# Designing a minibinder for a Bacillota eL8/eL30/eS12/Gadd45 domain protein

The target is a ribosomal protein eL8/eL30/eS12/Gadd45 domain-containing protein from Bacillota.

Target sequence: MSLDDIRQAKKKTVGTNQTLKALRQPSGRVVCVYVAKDAEPRVTEPVVQLASKLGVPIEWVDTMRQLGKACGIEVGAASACILAE

Starting binder: DLERELSEDELDKVKDLGDSFVFELRRARSAREKRRIFRRFARALRRALPPRAARLAEDFFRDILRAFRRQ

In silico complex, binder last:
Amino acid sequence: MSLDDIRQAKKKTVGTNQTLKALRQPSGRVVCVYVAKDAEPRVTEPVVQLASKLGVPIEWVDTMRQLGKACGIEVGAASACILAE
Amino acid sequence: DLERELSEDELDKVKDLGDSFVFELRRARSAREKRRIFRRFARALRRALPPRAARLAEDFFRDILRAFRRQ
Repeated sequence: MSLDDIRQAKKKTVGTNQTLKALRQPSGRVVCVYVAKDAEPRVTEPVVQLASKLGVPIEWVDTMRQLGKACGIEVGAASACILAE
Repeated sequence: DLERELSEDELDKVKDLGDSFVFELRRARSAREKRRIFRRFARALRRALPPRAARLAEDFFRDILRAFRRQ
């Protein structure tokens, strides 16, 4: 999946706390997780560990700025995800 | 006291936006750049939250901006 996919996604979470919450849902609604390479590992590691455990694909994005921009917010984002419709 | 004034969902949004704000603030090289970062953050809050919640969060983070300007 690409940044264009999360840009166009109708259902998504933007941010690590919201993404973790989505991953914890038993429904398995998370299609893909995006993680910024320049974010602090302490912030993103829980998302990476949980997504890996669940077999959810992880797309690595060079910067928080690029991910935030793709998600349509005014600031950077450390992680985000696409939810199934 | 944001935890008393905001819903759980609103707090999640504030925490996530706040993490991004602090990340950018630490990398700012001038007071002018820090003000630009705060203005973008304030806009992000207003887009993500109801007006009252956005104002409360903005006030809370203004103190954090002041602490970074002393460094």

All structures and binding outcomes here are computer predictions, not measurements.

## Contacts along the two binder helices

The starting binder is the first template, the design a candidate must beat. Its Glu24 hydrogen-bonds to the backbone of target Gly76, and its Ala44 rests against target Glu74. Are Glu24Asp and Ala44Gly together neutral for binding?

Result: No, they are predicted to be detrimental, so the template stays. Both positions lose steady contact, and binder Arg40 loses its backbone bond to Glu74. Shorter reach or a helix loosened by glycine could be responsible.

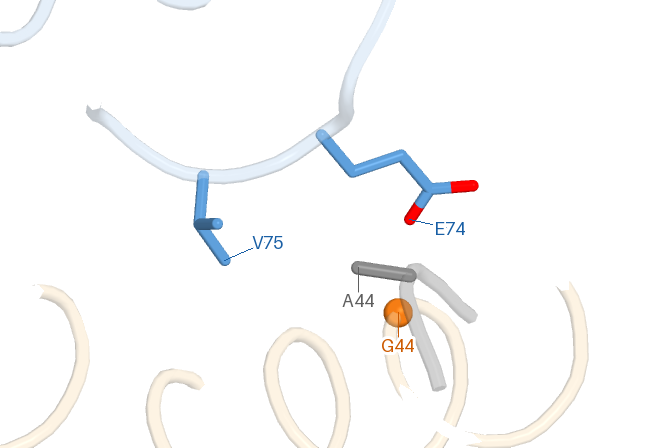
Ala44Gly near target Glu74 and Val75, with the old side chain gray, the new one orange and target residues blue. Dashes in these pictures mark polar contacts in a single prediction; only those that persist from model to model count as bonds in the text.

Binder Glu8, on helix 1, forms a salt bridge with target Lys21. Would Glu8Gln be expected to raise or lower binding?

Result: Neither; predicted binding is about the same, and Glu8 stays. Glutamine only grazes Lys21, and binder Ala44 leaves target Glu74. The bridge may be dispensable because binder Asp9 and Asp12 also pair with that lysine.

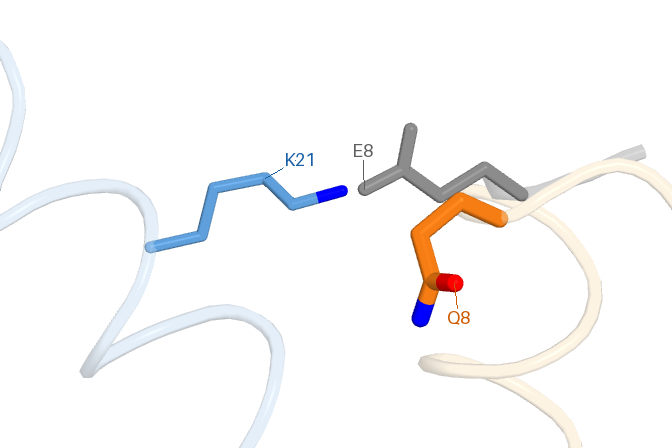
Glu8Gln beside target Lys21.

Binder Asp16 nestles against target Gly15, Thr16 and Asn17, hydrogen-bonding to the backbone from Thr16 through Gln18 and to the Asn17 and Gln18 side chains. What does Asp16Ser do to the interaction?

Result: It greatly loosens the modelled interaction and is dropped. No reliable bound arrangement emerges. Aspartate probably caps the start of a target helix, where exposed backbone NH groups welcome a negative charge that serine lacks.

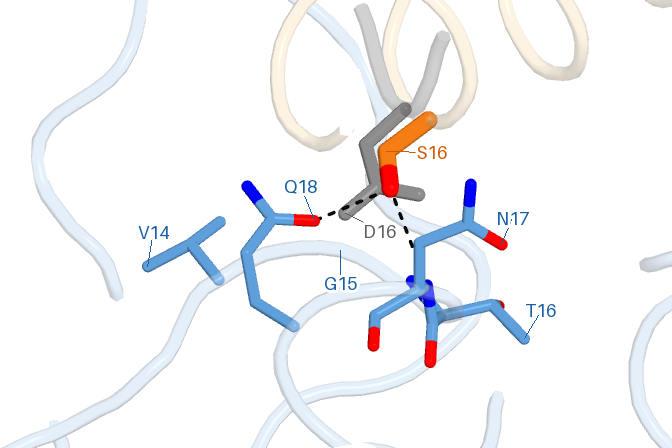
Asp16Ser beside target Val14 through Gln18.

Binder Leu17, on helix 1, only brushes target Ile73 and Val75. Is Leu17Phe a neutral replacement?

Result: No, it is predicted to be beneficial, and this candidate becomes the template. Phe17 and binder Phe41 now press on Val75, while binder Asp12 meets target Asn17 and binder Asp19 meets target Val43. Binder Ser20 gives up packing against Val75, as do binder Arg43 and Ala44 against target Glu74. The larger ring plausibly fills hydrophobic space beside this loop.

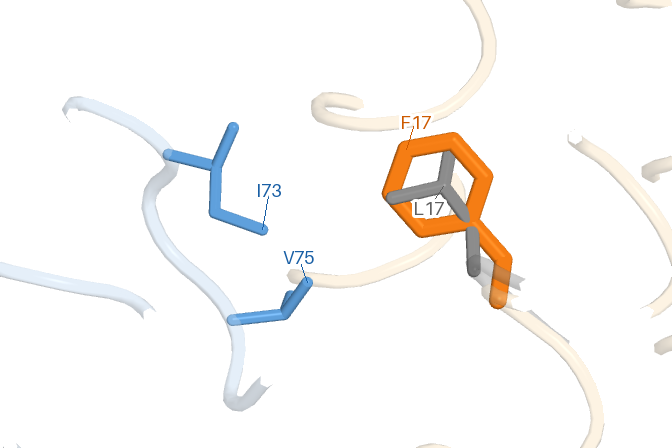
Leu17Phe beside target Ile73 and Val75.

Binder Asp9 makes a salt bridge with target Lys21. Relative to the new template, should Asp9Glu raise or lower binding?

Result: Neither; computed binding hardly moves, and Asp9 stays. Glutamate keeps the charge but finds no lasting contact, again suggesting that an individual bridge to Lys21 matters little.

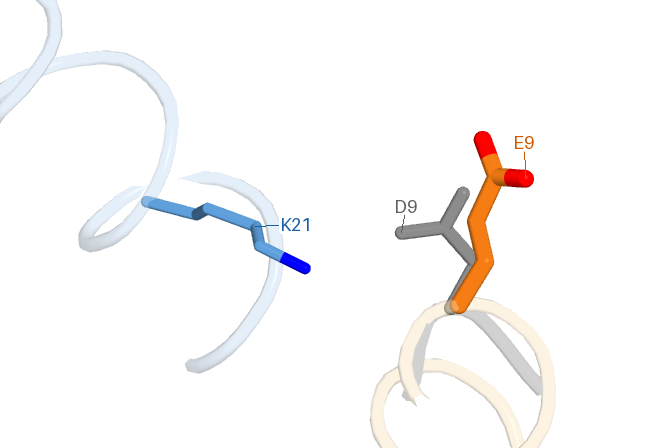
Asp9Glu near target Lys21.

## Around target Glu74 and Gln18

On helix 2, binder Arg40 lies against target Glu74 and bonds to its backbone, while binder Arg47 pairs with its charge. What do Arg40Lys and Arg47Gln do to the interaction?

Result: Nothing notable; the predicted interaction holds, and the template is unchanged. Lys40 rests on target Val75 and Gln47 hydrogen-bonds to Glu74, perhaps compensating for the lost contacts.

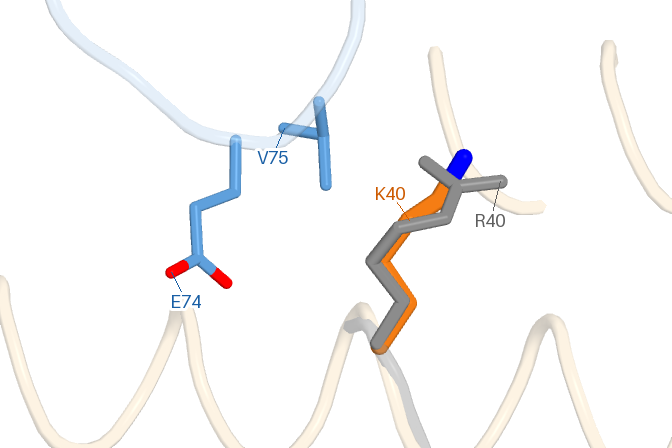
Arg40Lys beside target Glu74 and Val75.

Binder Lys13 scarcely reaches target Gln18, and binder Arg43 forms a salt bridge with target Glu74. Is Lys13Thr with Arg43Ala neutral for binding?

Result: No, the pair is predicted to hurt and is set aside. Thr13 remains at the fringe of Gln18, and Ala43 has no stable partner. The missing bridge is a plausible cause, though neither replacement is tested alone.

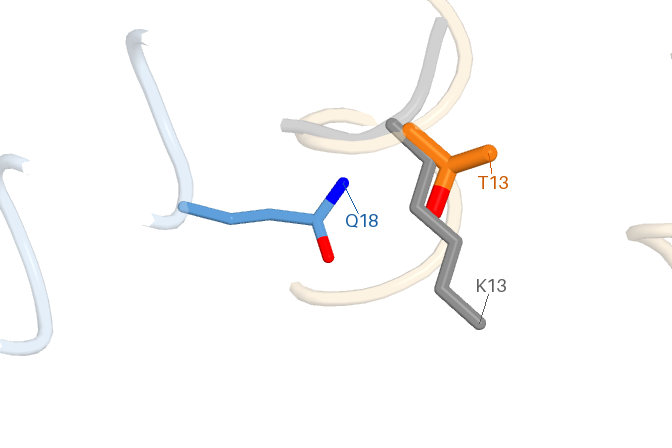
Lys13Thr near target Gln18.

## The middle and end of helix 1

Binder Asp16 bonds to target Thr16 through Gln18, and binder Ser20 to the backbone of target Gly76. Would Asp16Thr with Ser20Phe raise or lower binding?

Result: Lower it sharply, by the prediction, so neither is kept. The candidate cannot be placed with confidence. Threonine probably fails to cap the target helix, and phenylalanine may crowd the Gly76 loop, but their effects cannot be separated.

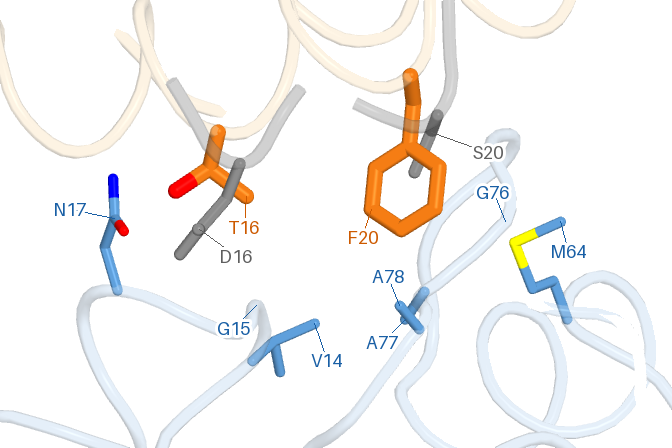
Asp16Thr and Ser20Phe amid target Gly15, Asn17, Met64 and Gly76.

Binder Arg27 makes only glancing contact with target Asp38. What does Arg27His do to the interaction?

Result: Very little in the model, and the template keeps arginine. Histidine has no consistent contact, so this position appears peripheral.

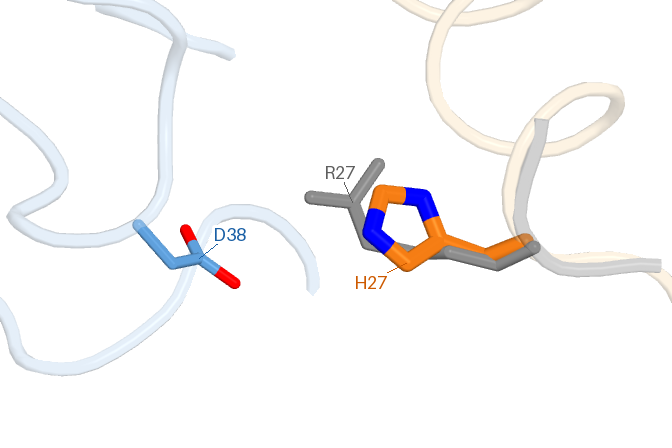
Arg27His near target Asp38.

## Around target Val75, Val43 and Asn17

In the template, binder Ala44 on helix 2 sits against target Val75. Is Ala44Ile neutral as far as binding goes?

Result: No, predicted binding suffers, and alanine stays. Isoleucine leans on target Glu74 instead, while binder Ser20 regains Val75. The branched side chain may shift how the loop sits against the helices.

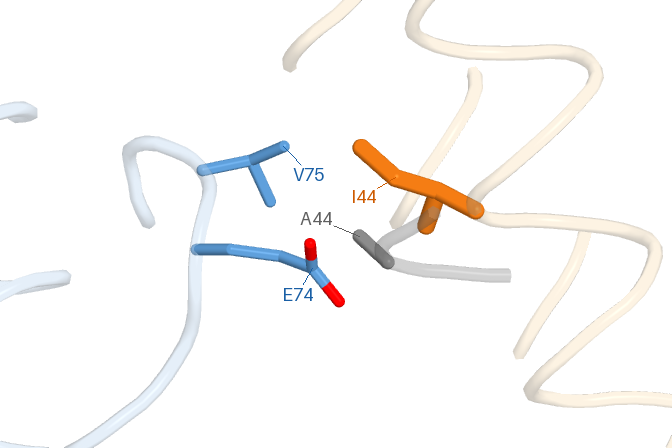
Ala44Ile beside target Glu74 and Val75.

Binder Lys13 skims target Gln18, and binder Asp19 lies against target Val43. Should Lys13Asn with Asp19Met raise or lower binding?

Result: Lower it, the model suggests, so the template stands. Asn13 packs and hydrogen-bonds with Gln18, but Met19 only grazes target Asn17 and Val43, and binder Lys15 loses Asn17. Those losses may outweigh the new bond.

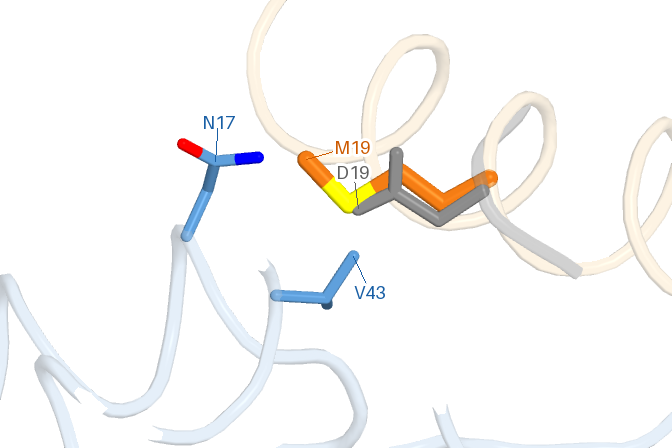
Asp19Met near target Asn17 and Val43.

Binder Asp16 tucks against target Gly15 through Asn17 within its web of hydrogen bonds. What does Asp16Tyr do to the interaction?

Result: It severely weakens the predicted interaction and is rejected. No dependable pose is found. Like serine and threonine, tyrosine lacks the carboxylate this site seems to need, and its bulk may add a clash.

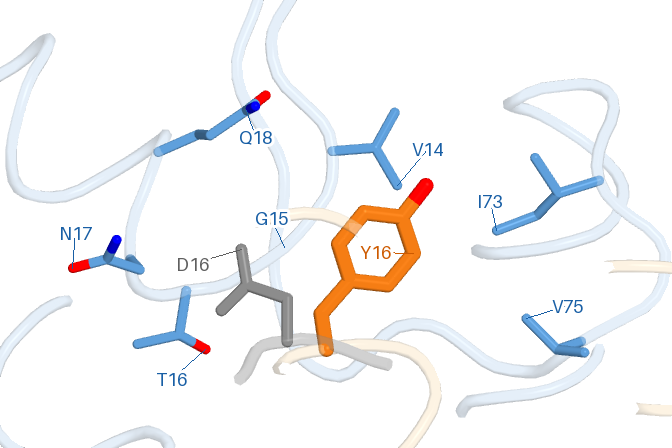
Asp16Tyr among target Val14 through Gln18, Ile73 and Val75.

## The flanks of the interface and helix 2

Binder Lys13 lightly touches target Gln18, while binder Arg40 rests on target Glu74 and bonds to its backbone. Is Lys13His with Arg40Glu a neutral change?

Result: No, it is computed to be detrimental and is discarded. His13 packs and hydrogen-bonds with Gln18, and Glu40 bridges to target Arg65, but binder Arg43 loses its bridge to Glu74. An acid near Glu74 may upset the local charge pairing, although His13 could also contribute.

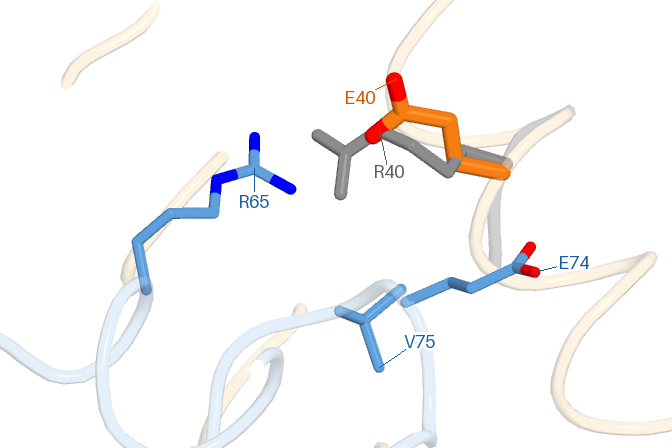
Arg40Glu near target Arg65, Glu74 and Val75.

Binder Asp12 touches target Asn17 and forms a salt bridge with target Lys21; binder Phe41 rests on target Val75. Would Asp12Leu with Phe41His raise or lower binding?

Result: Raise it, by the prediction, and both enter the template. Leu12 lies against Asn17 and Lys21, His41 keeps the Val75 contact, and binder Ser20 gains packing on target Gly76. Leucine may suit the lysine's hydrocarbon stem, and the smaller histidine may let the loop settle closer; either could account for the gain.

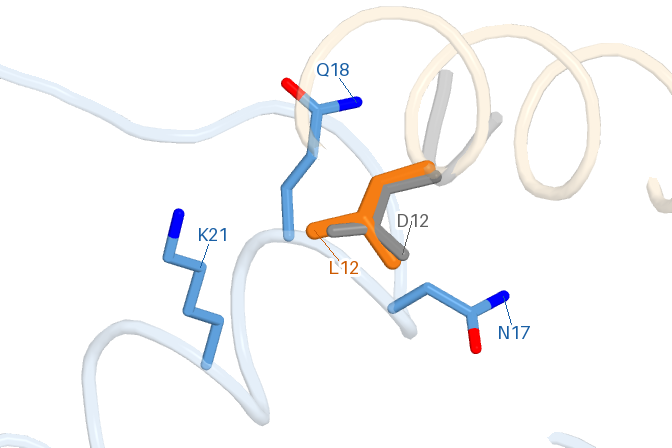
Asp12Leu beside target Asn17, Gln18 and Lys21.

Binder Arg40 now touches target Glu74 near the like charge of target Arg65, and binder Arg47 bridges to Glu74. What do Arg40Val and Arg47Leu do to the interaction?

Result: Nothing much; modelled binding holds, and the arginines stay. Val40 just reaches target Glu74 and Val75, and Leu47 makes no lasting contact. Relief of repulsion may offset the losses, or both arginines may simply matter little.

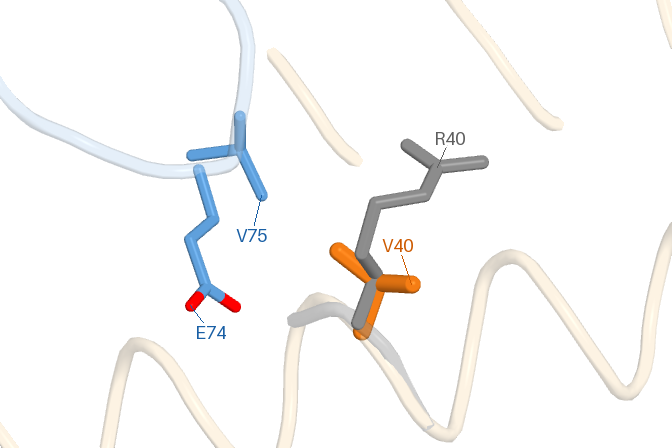
Arg40Val near target Glu74 and Val75.

Binder Asp16 still bonds to target Thr16 through Gln18, and binder His41 sits on target Val75. Is Asp16Gly with His41Asn neutral for binding?

Result: No, it is predicted to be highly detrimental, and the template is retained. No trustworthy complex emerges. Losing the carboxylate is the likeliest cause, given the other replacements at position 16, though Asn41 may add to the damage.

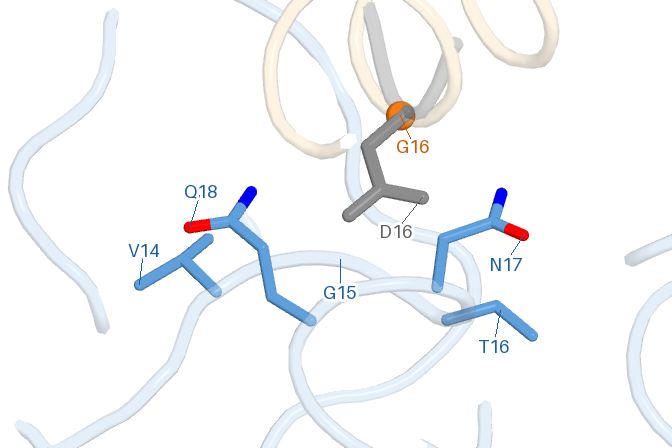
Asp16Gly, laid onto the template's pose, beside target Val14 through Gln18.

## The whole interface

The best design carries Asp12Leu, Leu17Phe and Phe41His. It is predicted to bind far better than the start, with a confidently modelled interface.

Final binder: DLERELSEDELLKVKDFGDSFVFELRRARSAREKRRIFRRHARALRRALPPRAARLAEDFFRDILRAFRRQ

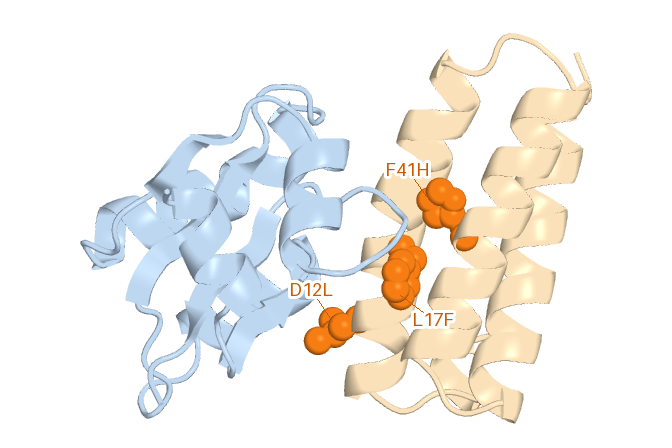
The final complex, with the target pale blue, the binder pale orange and side chains that differ from the start as orange spheres.

Above all, the predictions favor aspartate at binder position 16, bonded to target Thr16 through Gln18. They also favor phenylalanine at 17 against target Val75 and, as a pair, leucine at 12 with histidine at 41. Small binder residues, Ser20 and Ala44, appear to suit the target's Glu74 to Gly76 loop. Binder Phe23 lies on target Asp38 and Met64, and binder Arg26 pairs with target Glu40, though neither is tested.

Binder Lys13, Asp19 and Arg43 seem worth keeping, on the evidence of paired replacements only, whereas positions 8, 9, 27 and 47 tolerate the changes tried. The predictions argue against replacing Asp16, adding bulk at 44 and, less certainly, placing an acid at 40.